# Variants of a minibinder against a sulfocyanin-like protein

The target is a sulfocyanin-like C-terminal domain-containing protein from Actinomycetes.

Target sequence: MRMMRLVARPATVSAGVVSLWVLNTGAMAHEVVVLRLPSGQGIGERPIGPDGKVNEAGSLGEASRSCGTGEGDGIAPGTMAWTTLTLRPGRYELVCNLPGHYLAGMYTELDVTDR

Starting binder sequence: MSRRYILSLDDDYPLNVVPMPDDGDRRRRELVLPDDDGRVVARVPFEDVTRASAERFLEAVFRQLASGASAAERRRLARRFAGSLLAFVADERR

Structure prediction before any mutation:
């Protein structure tokens, strides 16, 4: 069984205002939701609800609209979306929260360091 | 038999997130691509963005994101994503 992948590159940025560019080079619609990782929690550990999604409470922003920003119906293959947010130092998890995608591996860590 | 039919997608290139730092008006006026060490490897002022320069910028992006792909494949990806990048620049200039 092969997994879907969400990759942040670079995976470490300085604190401040950051634009996240999300390029969908895959074959399915996706999105990126930005969540804090609490101390002691690893990526991929969020509980999955009955709809196949994780809890988005506390979302800092998302890229879910092809050729645009914010919420939408997902980022179509071959398109880019973005979201601009202010990140303070800490650990963050980027997730695709379309049904079933987190379980399939659509998460990664973004580390934010002091300037 | 308890078999779950989960179609694994073998995407040659996964969903990619490129964090782009914004240090005020200067960053909002140009495209800037850092490498993993923070060194700037590509830069295009917004007033210089055309379809061609957007494609060249995206080739640099895909050299990082698709380093295992051929140059021809990276050019194909750059052409595929150029419209979205032009939309980003237009949105930032508003």
């Amino acid at each position: 069984m092969r997994m879907m992948r969400l990759v942040a590159r670079p995976a470490t940025v300085s604190a401040g205002v950051v634009s996240l560019w999300v390029l969908n080079t895959g074959a399915m619609a996706h999105e990126v939701v930005v969540l804090r990782l609490p101390s002691g929690q690893g990526i991929g550990e969020r509980p999955i609800g009955p709809d196949g999604k994780v809890n988005e409470a506390g979302s800092l922003g998302e890229a879910s609209r092809s050729c645009g920003t914010g919420e939408g119906d997902g980022i179509a293959p071959g398109t880019m979306a973005w979201t601009t947010l202010t990140l303070r130092p800490g650990r963050y998890e980027l997730v695709c929260n379309l049904p079933g995608h987190y379980l399939a591996g659509m998460y990664t860590e973004l580390d934010v360091t002091d300037r | 038999m308890s078999r779950r039919y989960i179609l694994s997608l073998d995407d040659d290139y996964p969903l990619n997130v490129v964090p782009m730092p914004d240090d005020g008006d200067r960053r909002r006026r140009e495209l800037v691509l850092p490498d993993d060490d923070g060194r700037v490897v590509a830069r295009v002022p917004f007033e210089d963005v055309t379809r061609a320069s957007a494609e060249r910028f995206l080739e640099a992006v895909f050299r990082q994101l698709a380093s295992g792909a051929s140059a021809a494949e990276r050019r194909r990806l750059a052409r595929r994503f150029a419209g979205s990048l032009l939309a980003f620049v237009a949105d930032e200039r508003r």

All structures and binding outcomes described here are computed predictions, not measurements.

1. The mutant L15K/V17K/D36V is expected to be a much weaker binder than the starting sequence, which remains the working design. Binder Leu15 and Val17 lie in the first strand and hydrogen-bond to the target's backbone. Leu15 rests against target Leu6, Val22 and Met106, and Val17 against target Ala8, Leu20, Val22 and Leu94, while binder loop residue Asp36 forms a salt bridge with target Arg9. The mutant cannot be placed reliably. Charged lysines probably suit this hydrophobic surface poorly, though the replacements are not tested separately.

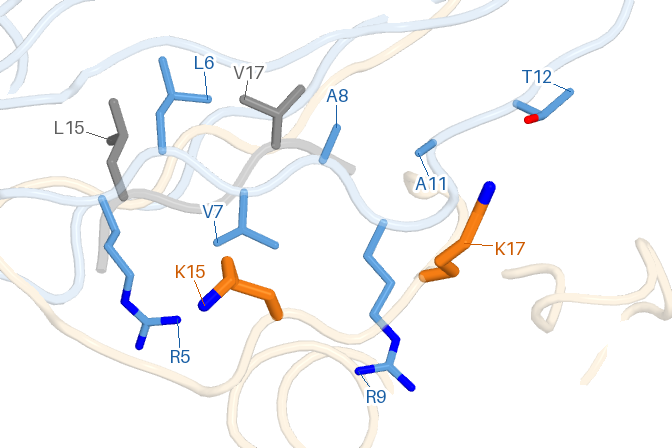
L15K and V17K, overlaid on the earlier pose near target Arg5 to Arg9, with old side chains in gray, new ones in orange and target residues in blue. Dashes in these pictures mark polar contacts in a single prediction; a bond that most other predictions lack is treated as absent in the text.

2. With N16F/V17Y/F81H, predicted binding is much weaker. In the working design, strand residue Asn16 hydrogen-bonds to target Leu23 and Thr25, and Phe81, in the second helix, covers target Leu23 to Thr25, Gly78 and Thr79. No dependable complex emerges for the mutant. Large rings at 16 and 17 may crowd the paired strands, and histidine offers a smaller, more polar face than phenylalanine.

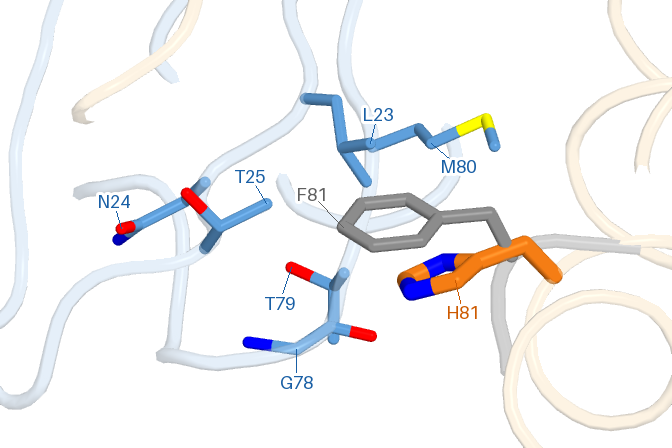
F81H beside target Leu23, Asn24, Thr25, Gly78 and Thr79.

3. P14R/L15R/L65F makes predicted binding much weaker. The binder shifts, and its Arg15 reaches target Glu31 but lacks leucine's backbone bonds to target Arg5 and Val7 and its contact with Val22. In the preceding loop, Arg14 keeps a backbone bond to target Thr25, while Phe65 in the first helix touches target Arg9 as leucine did. Disrupted strand pairing at position 15 is a plausible cause.

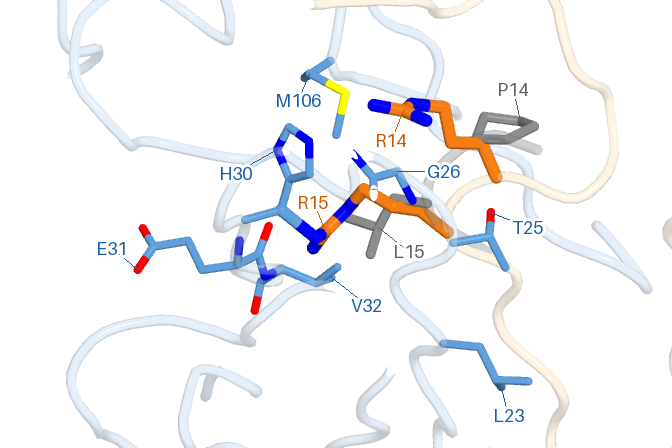
L15R and P14R with target Thr25, His30, Glu31 and Met106.

4. R28N leaves predicted binding about the same and is not carried forward. Neither arginine nor asparagine holds a lasting contact with the target from this binder loop position. The pose shifts, and binder Leu9 and Asp11 leave target Met4 and Gly26, which suggests that those contacts matter little.

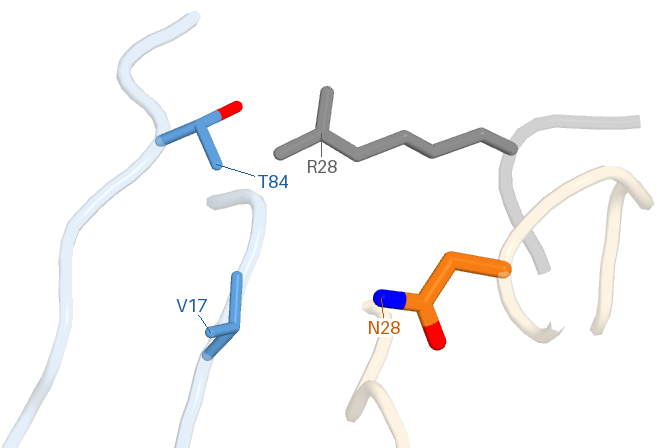
R28N with target Val17 and Thr84.

5. V18Y/M20W/F81Y is expected to be a much weaker binder. Strand residues Val18 and Met20 of the working design pair with the backbone of target Trp21 and Ser19, and Met20 also lies against both. Every replacement adds bulk, so crowding here or around binder position 81 is possible, but the mutant has no trustworthy pose in which to check.

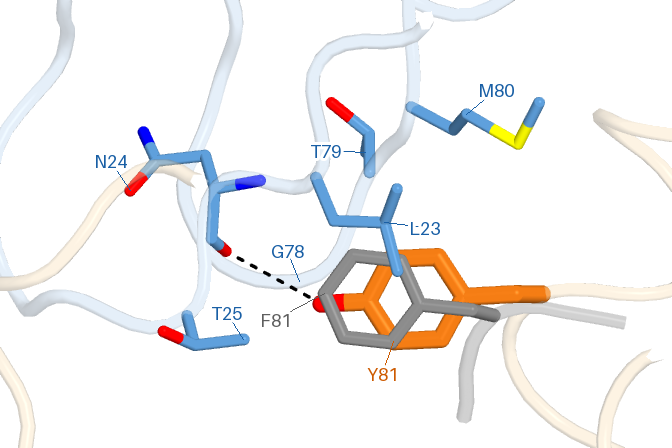
F81Y near target Leu23 to Thr25 and Gly78 to Met80.

6. For F81R alone, predicted binding is far weaker. The binder loses the ring that lay across target Leu23, Asn24, Thr25, Gly78 and Thr79, and its placement becomes uncertain. This mutant isolates position 81: the patch appears to favor a flat, nonpolar side chain over a flexible, charged one that is costly to remove from water.

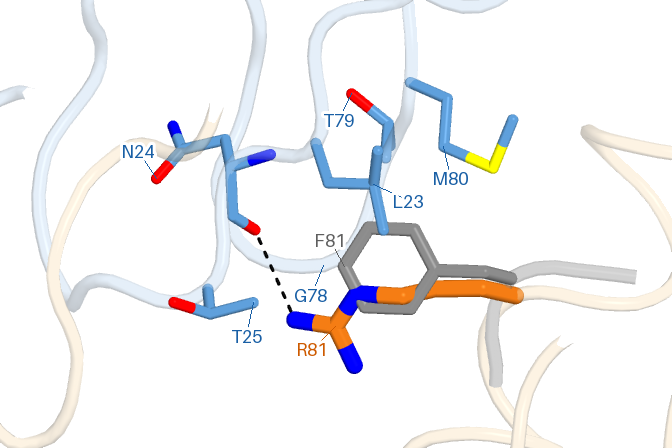
F81R near target Leu23 to Thr25 and Gly78 to Met80.

7. The mutant Q64M/L65R/A87M is expected to be a weaker binder. In the binder's first helix, Gln64 made a backbone hydrogen bond to target Arg9, and Leu65 leaned against the same residue. Met64 has no stable contact, and Arg65 brings a positive charge close to Arg9. That repulsion may outweigh the closer fit of Met87, in the second helix, against target Cys67.

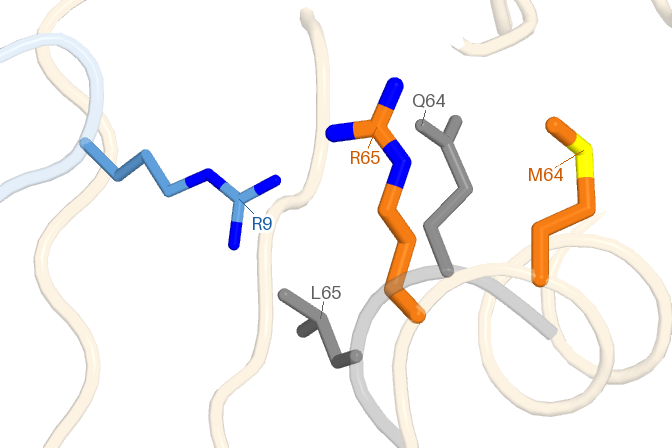
L65R and Q64M beside target Arg9, with the old binder overlaid on the new pose.

8. With I6R/P14E/D36E, predicted binding is stronger, and this mutant becomes the working design. All three positions are in binder loops. Arg6 gives up isoleucine's contact with target Met1, and Glu36 touches target Pro10 in place of the salt bridge to Arg9. Where Pro14 rested on target Arg5 and Val7, Glu14 pairs with the backbone of target Thr25 and Gly26. Unlike proline, glutamate has a backbone NH to donate, which may help, although no single replacement can be credited.

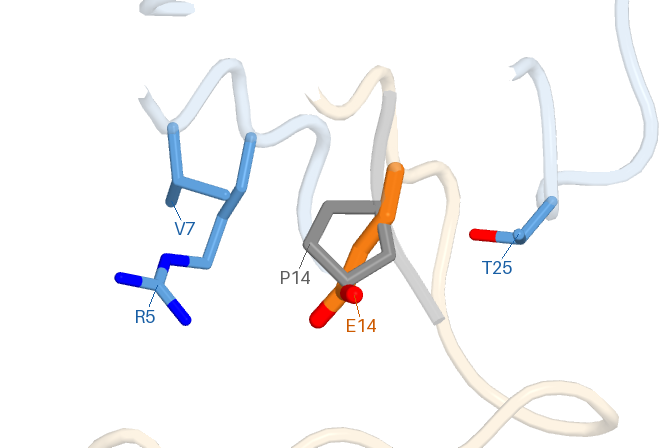
P14E with target Arg5, Val7 and Thr25.

9. Y13L/F81L/L85W gives much weaker predicted binding than the new working design. Binder loop residue Tyr13 only grazed the target, whereas Phe81 covered the patch around target Leu23, and Leu85, in the same helix, met target Trp21. The mutant yields no reliable arrangement. Leucine may underfill the space at 81 and tryptophan overfill that at 85, but their effects cannot be separated.

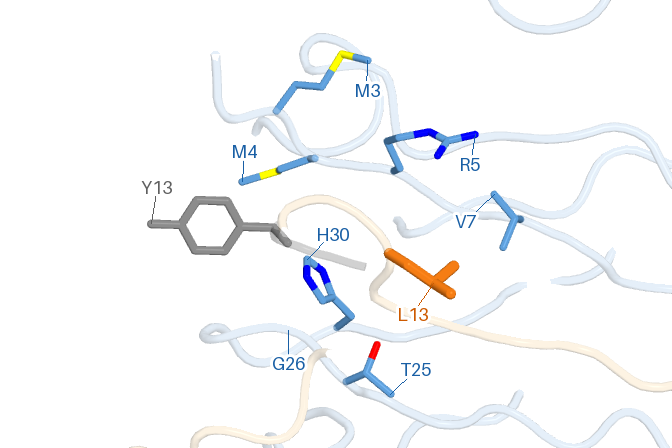
Y13L, overlaid on the earlier pose, near target Arg5, Val7, Gly26 and His30.

10. R28T is expected to be a stronger binder and is carried forward. In the current working design, loop residue Arg28 hydrogen-bonds to target Ser19, while Thr28 makes no persistent contact. The contacts do not explain the gain, nor why asparagine made no difference here in the earlier sequence.

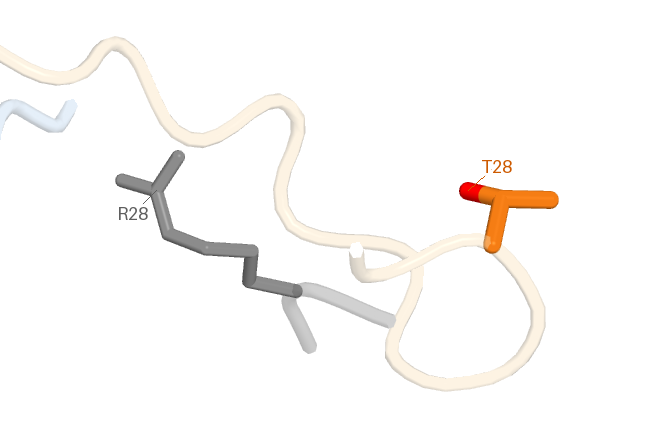
R28T, with the old binder overlaid on the new pose and no target residue near enough to draw.

11. Predicted binding is much weaker for L7I/D11E/E14L. Binder loop positions 7 and 11 make at most glancing contact before or after. Glu14, however, bonded to the backbone of target Arg5, Thr25 and Gly26 and also to His30, and Leu14 keeps only the bond to Arg5. The binder shifts, and its Leu15 and Asn16 lose hydrogen bonds too. Leucine's side chain cannot bond to His30, which may unsettle the start of the strand.

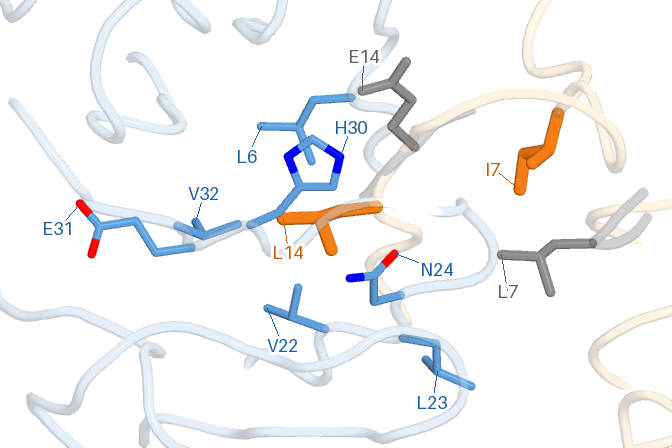
E14L and L7I near target Leu6, Asn24 and His30, with the old binder overlaid on the new pose.

12. P19I is expected to be a much weaker binder. Pro19, in the binder's first strand, nestles against target Pro10, Val13 and Leu20, whereas Ile19 merely brushes target Ser19. Hydrogen bonds from binder Asn16 to target Leu23 and from binder Gln64 to target Arg9 are also lost. Proline's compact ring and restricted backbone probably shape the strand to fit here.

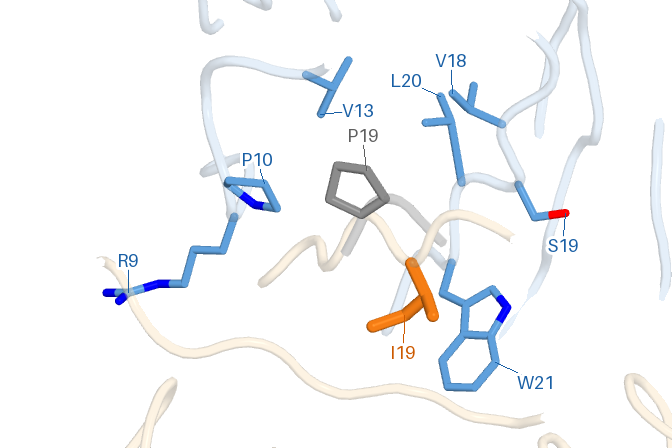
P19I among target Pro10, Val13, Ser19 and Leu20.

13. With D22K, predicted binding is stronger, and the replacement joins the working design. This binder loop residue, just beyond the first strand, keeps its backbone bond and packing with target Val17, and the longer lysine also reaches target Thr84. Elsewhere, binder Val18 settles against target Trp21 and binder Pro34 against target Pro10. The added packing may explain the gain, since no new salt bridge appears.

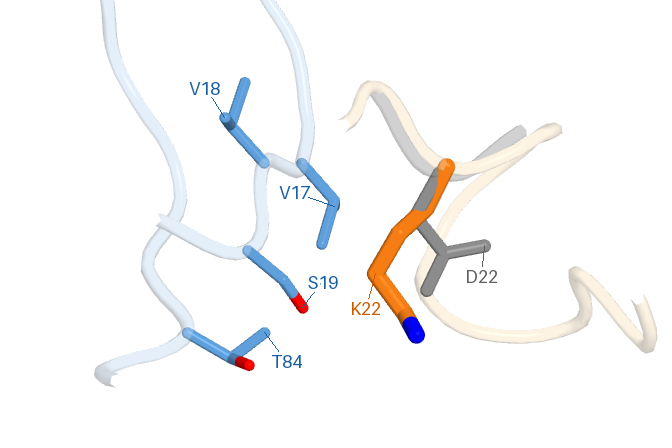
D22K with target Val17, Val18, Ser19 and Thr84.

14. P19I, now made alongside binder Lys22, gives much weaker predicted binding. This time isoleucine bonds to the backbone of target Arg9 and touches target Val13, Val18, Leu20 and Leu110. Yet it loses target Pro10, and binder Val18, Ala87 and Phe88 lose packing with target Trp21, Trp82 and Ser19, respectively. In both settings, isoleucine seems to disturb the fit beyond its own position.

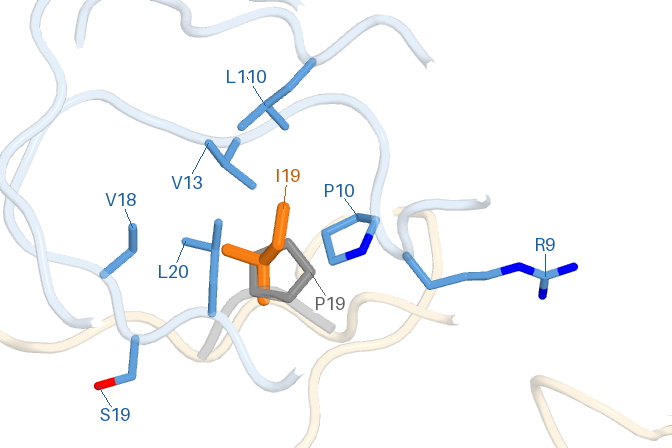
P19I among target Arg9, Pro10, Val13, Leu20 and Leu110.

15. The F88H mutant is expected to be a much weaker binder. From the binder's second helix, Phe88 spans target Ser19, Trp21, Met80 and Trp82. His88 touches only target Cys67 and Trp82, and neighboring binder Ala87 loses its hold on both. The smaller, more polar ring is probably a poor match for this largely hydrophobic surface.

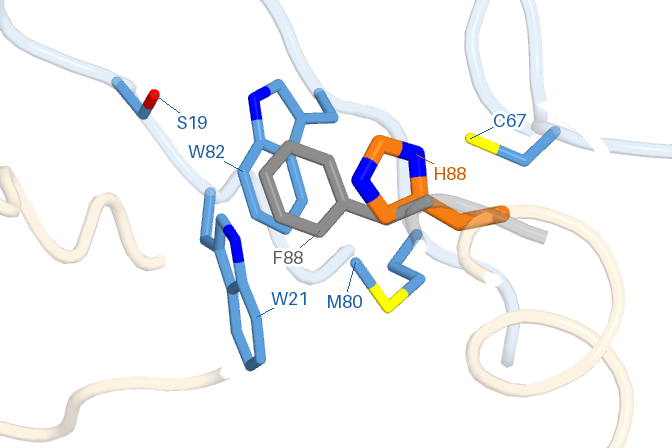
F88H with target Ser19, Trp21, Cys67, Met80 and Trp82.

16. For F88M, predicted binding is much weaker. Binder Met88 reaches target Trp21, Cys67, Met80 and Trp82, and binder Glu92 gains a hydrogen bond to Trp82, but binder Val18 and Ala87 lose their packing, as they did with histidine. Taken together, the two mutants suggest that this position needs phenylalanine's broad, rigid shape as well as its hydrophobicity.

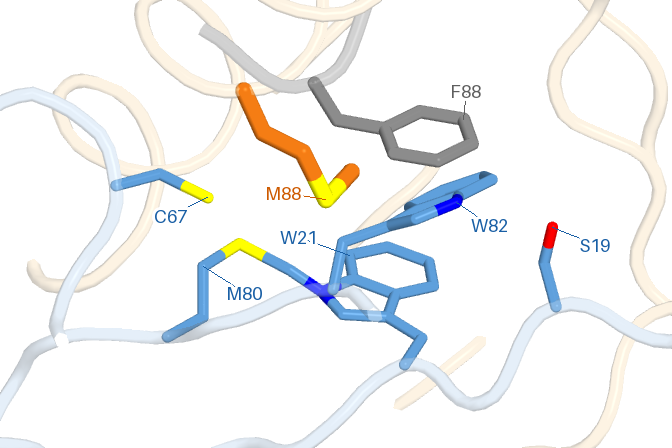
F88M with target Ser19, Trp21, Cys67, Met80 and Trp82.

The best design overall carries I6R/P14E/D22K/R28T/D36E. It has a confidently modelled interface and is expected to be a much stronger binder than the start.

Final binder sequence: MSRRYRLSLDDDYELNVVPMPKDGDRRTRELVLPDEDGRVVARVPFEDVTRASAERFLEAVFRQLASGASAAERRRLARRFAGSLLAFVADERR

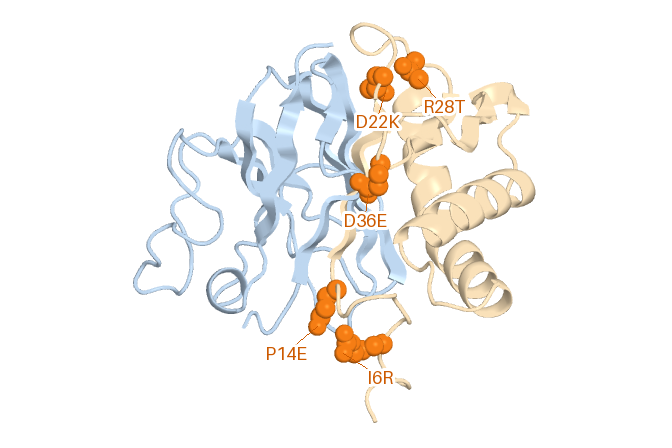
The final complex, with the target in pale blue, the binder in pale orange and side chains that differ from the start as orange spheres.

Against this target, the predictions favor a binder whose residues 14 to 22 form backbone hydrogen bonds along target Arg5 to Arg9 and Val17 to Gly26. Within that stretch, they favor nonpolar Leu15 and Val17 facing the surface around target Val22, Asn16 bonding to target Thr25, and proline at 19. At its ends, the preferred residues are a glutamate at 14 that can bond to target His30 and a lysine at 22 that reaches target Thr84. Threonine is favored over arginine at binder position 28, for no evident reason in the contacts.

The binder's second helix supplies the other main surface, with Phe81 over target Leu23 and Thr79, and Phe88 against target Trp21, Met80 and Trp82. The predictions argue for keeping both rings and Pro19, each supported by single replacements. With less certainty, because the changes came in groups, they argue against positive charge at binder positions 15 and 17, bulky aromatic residues along the first strand, and an arginine next to target Arg9.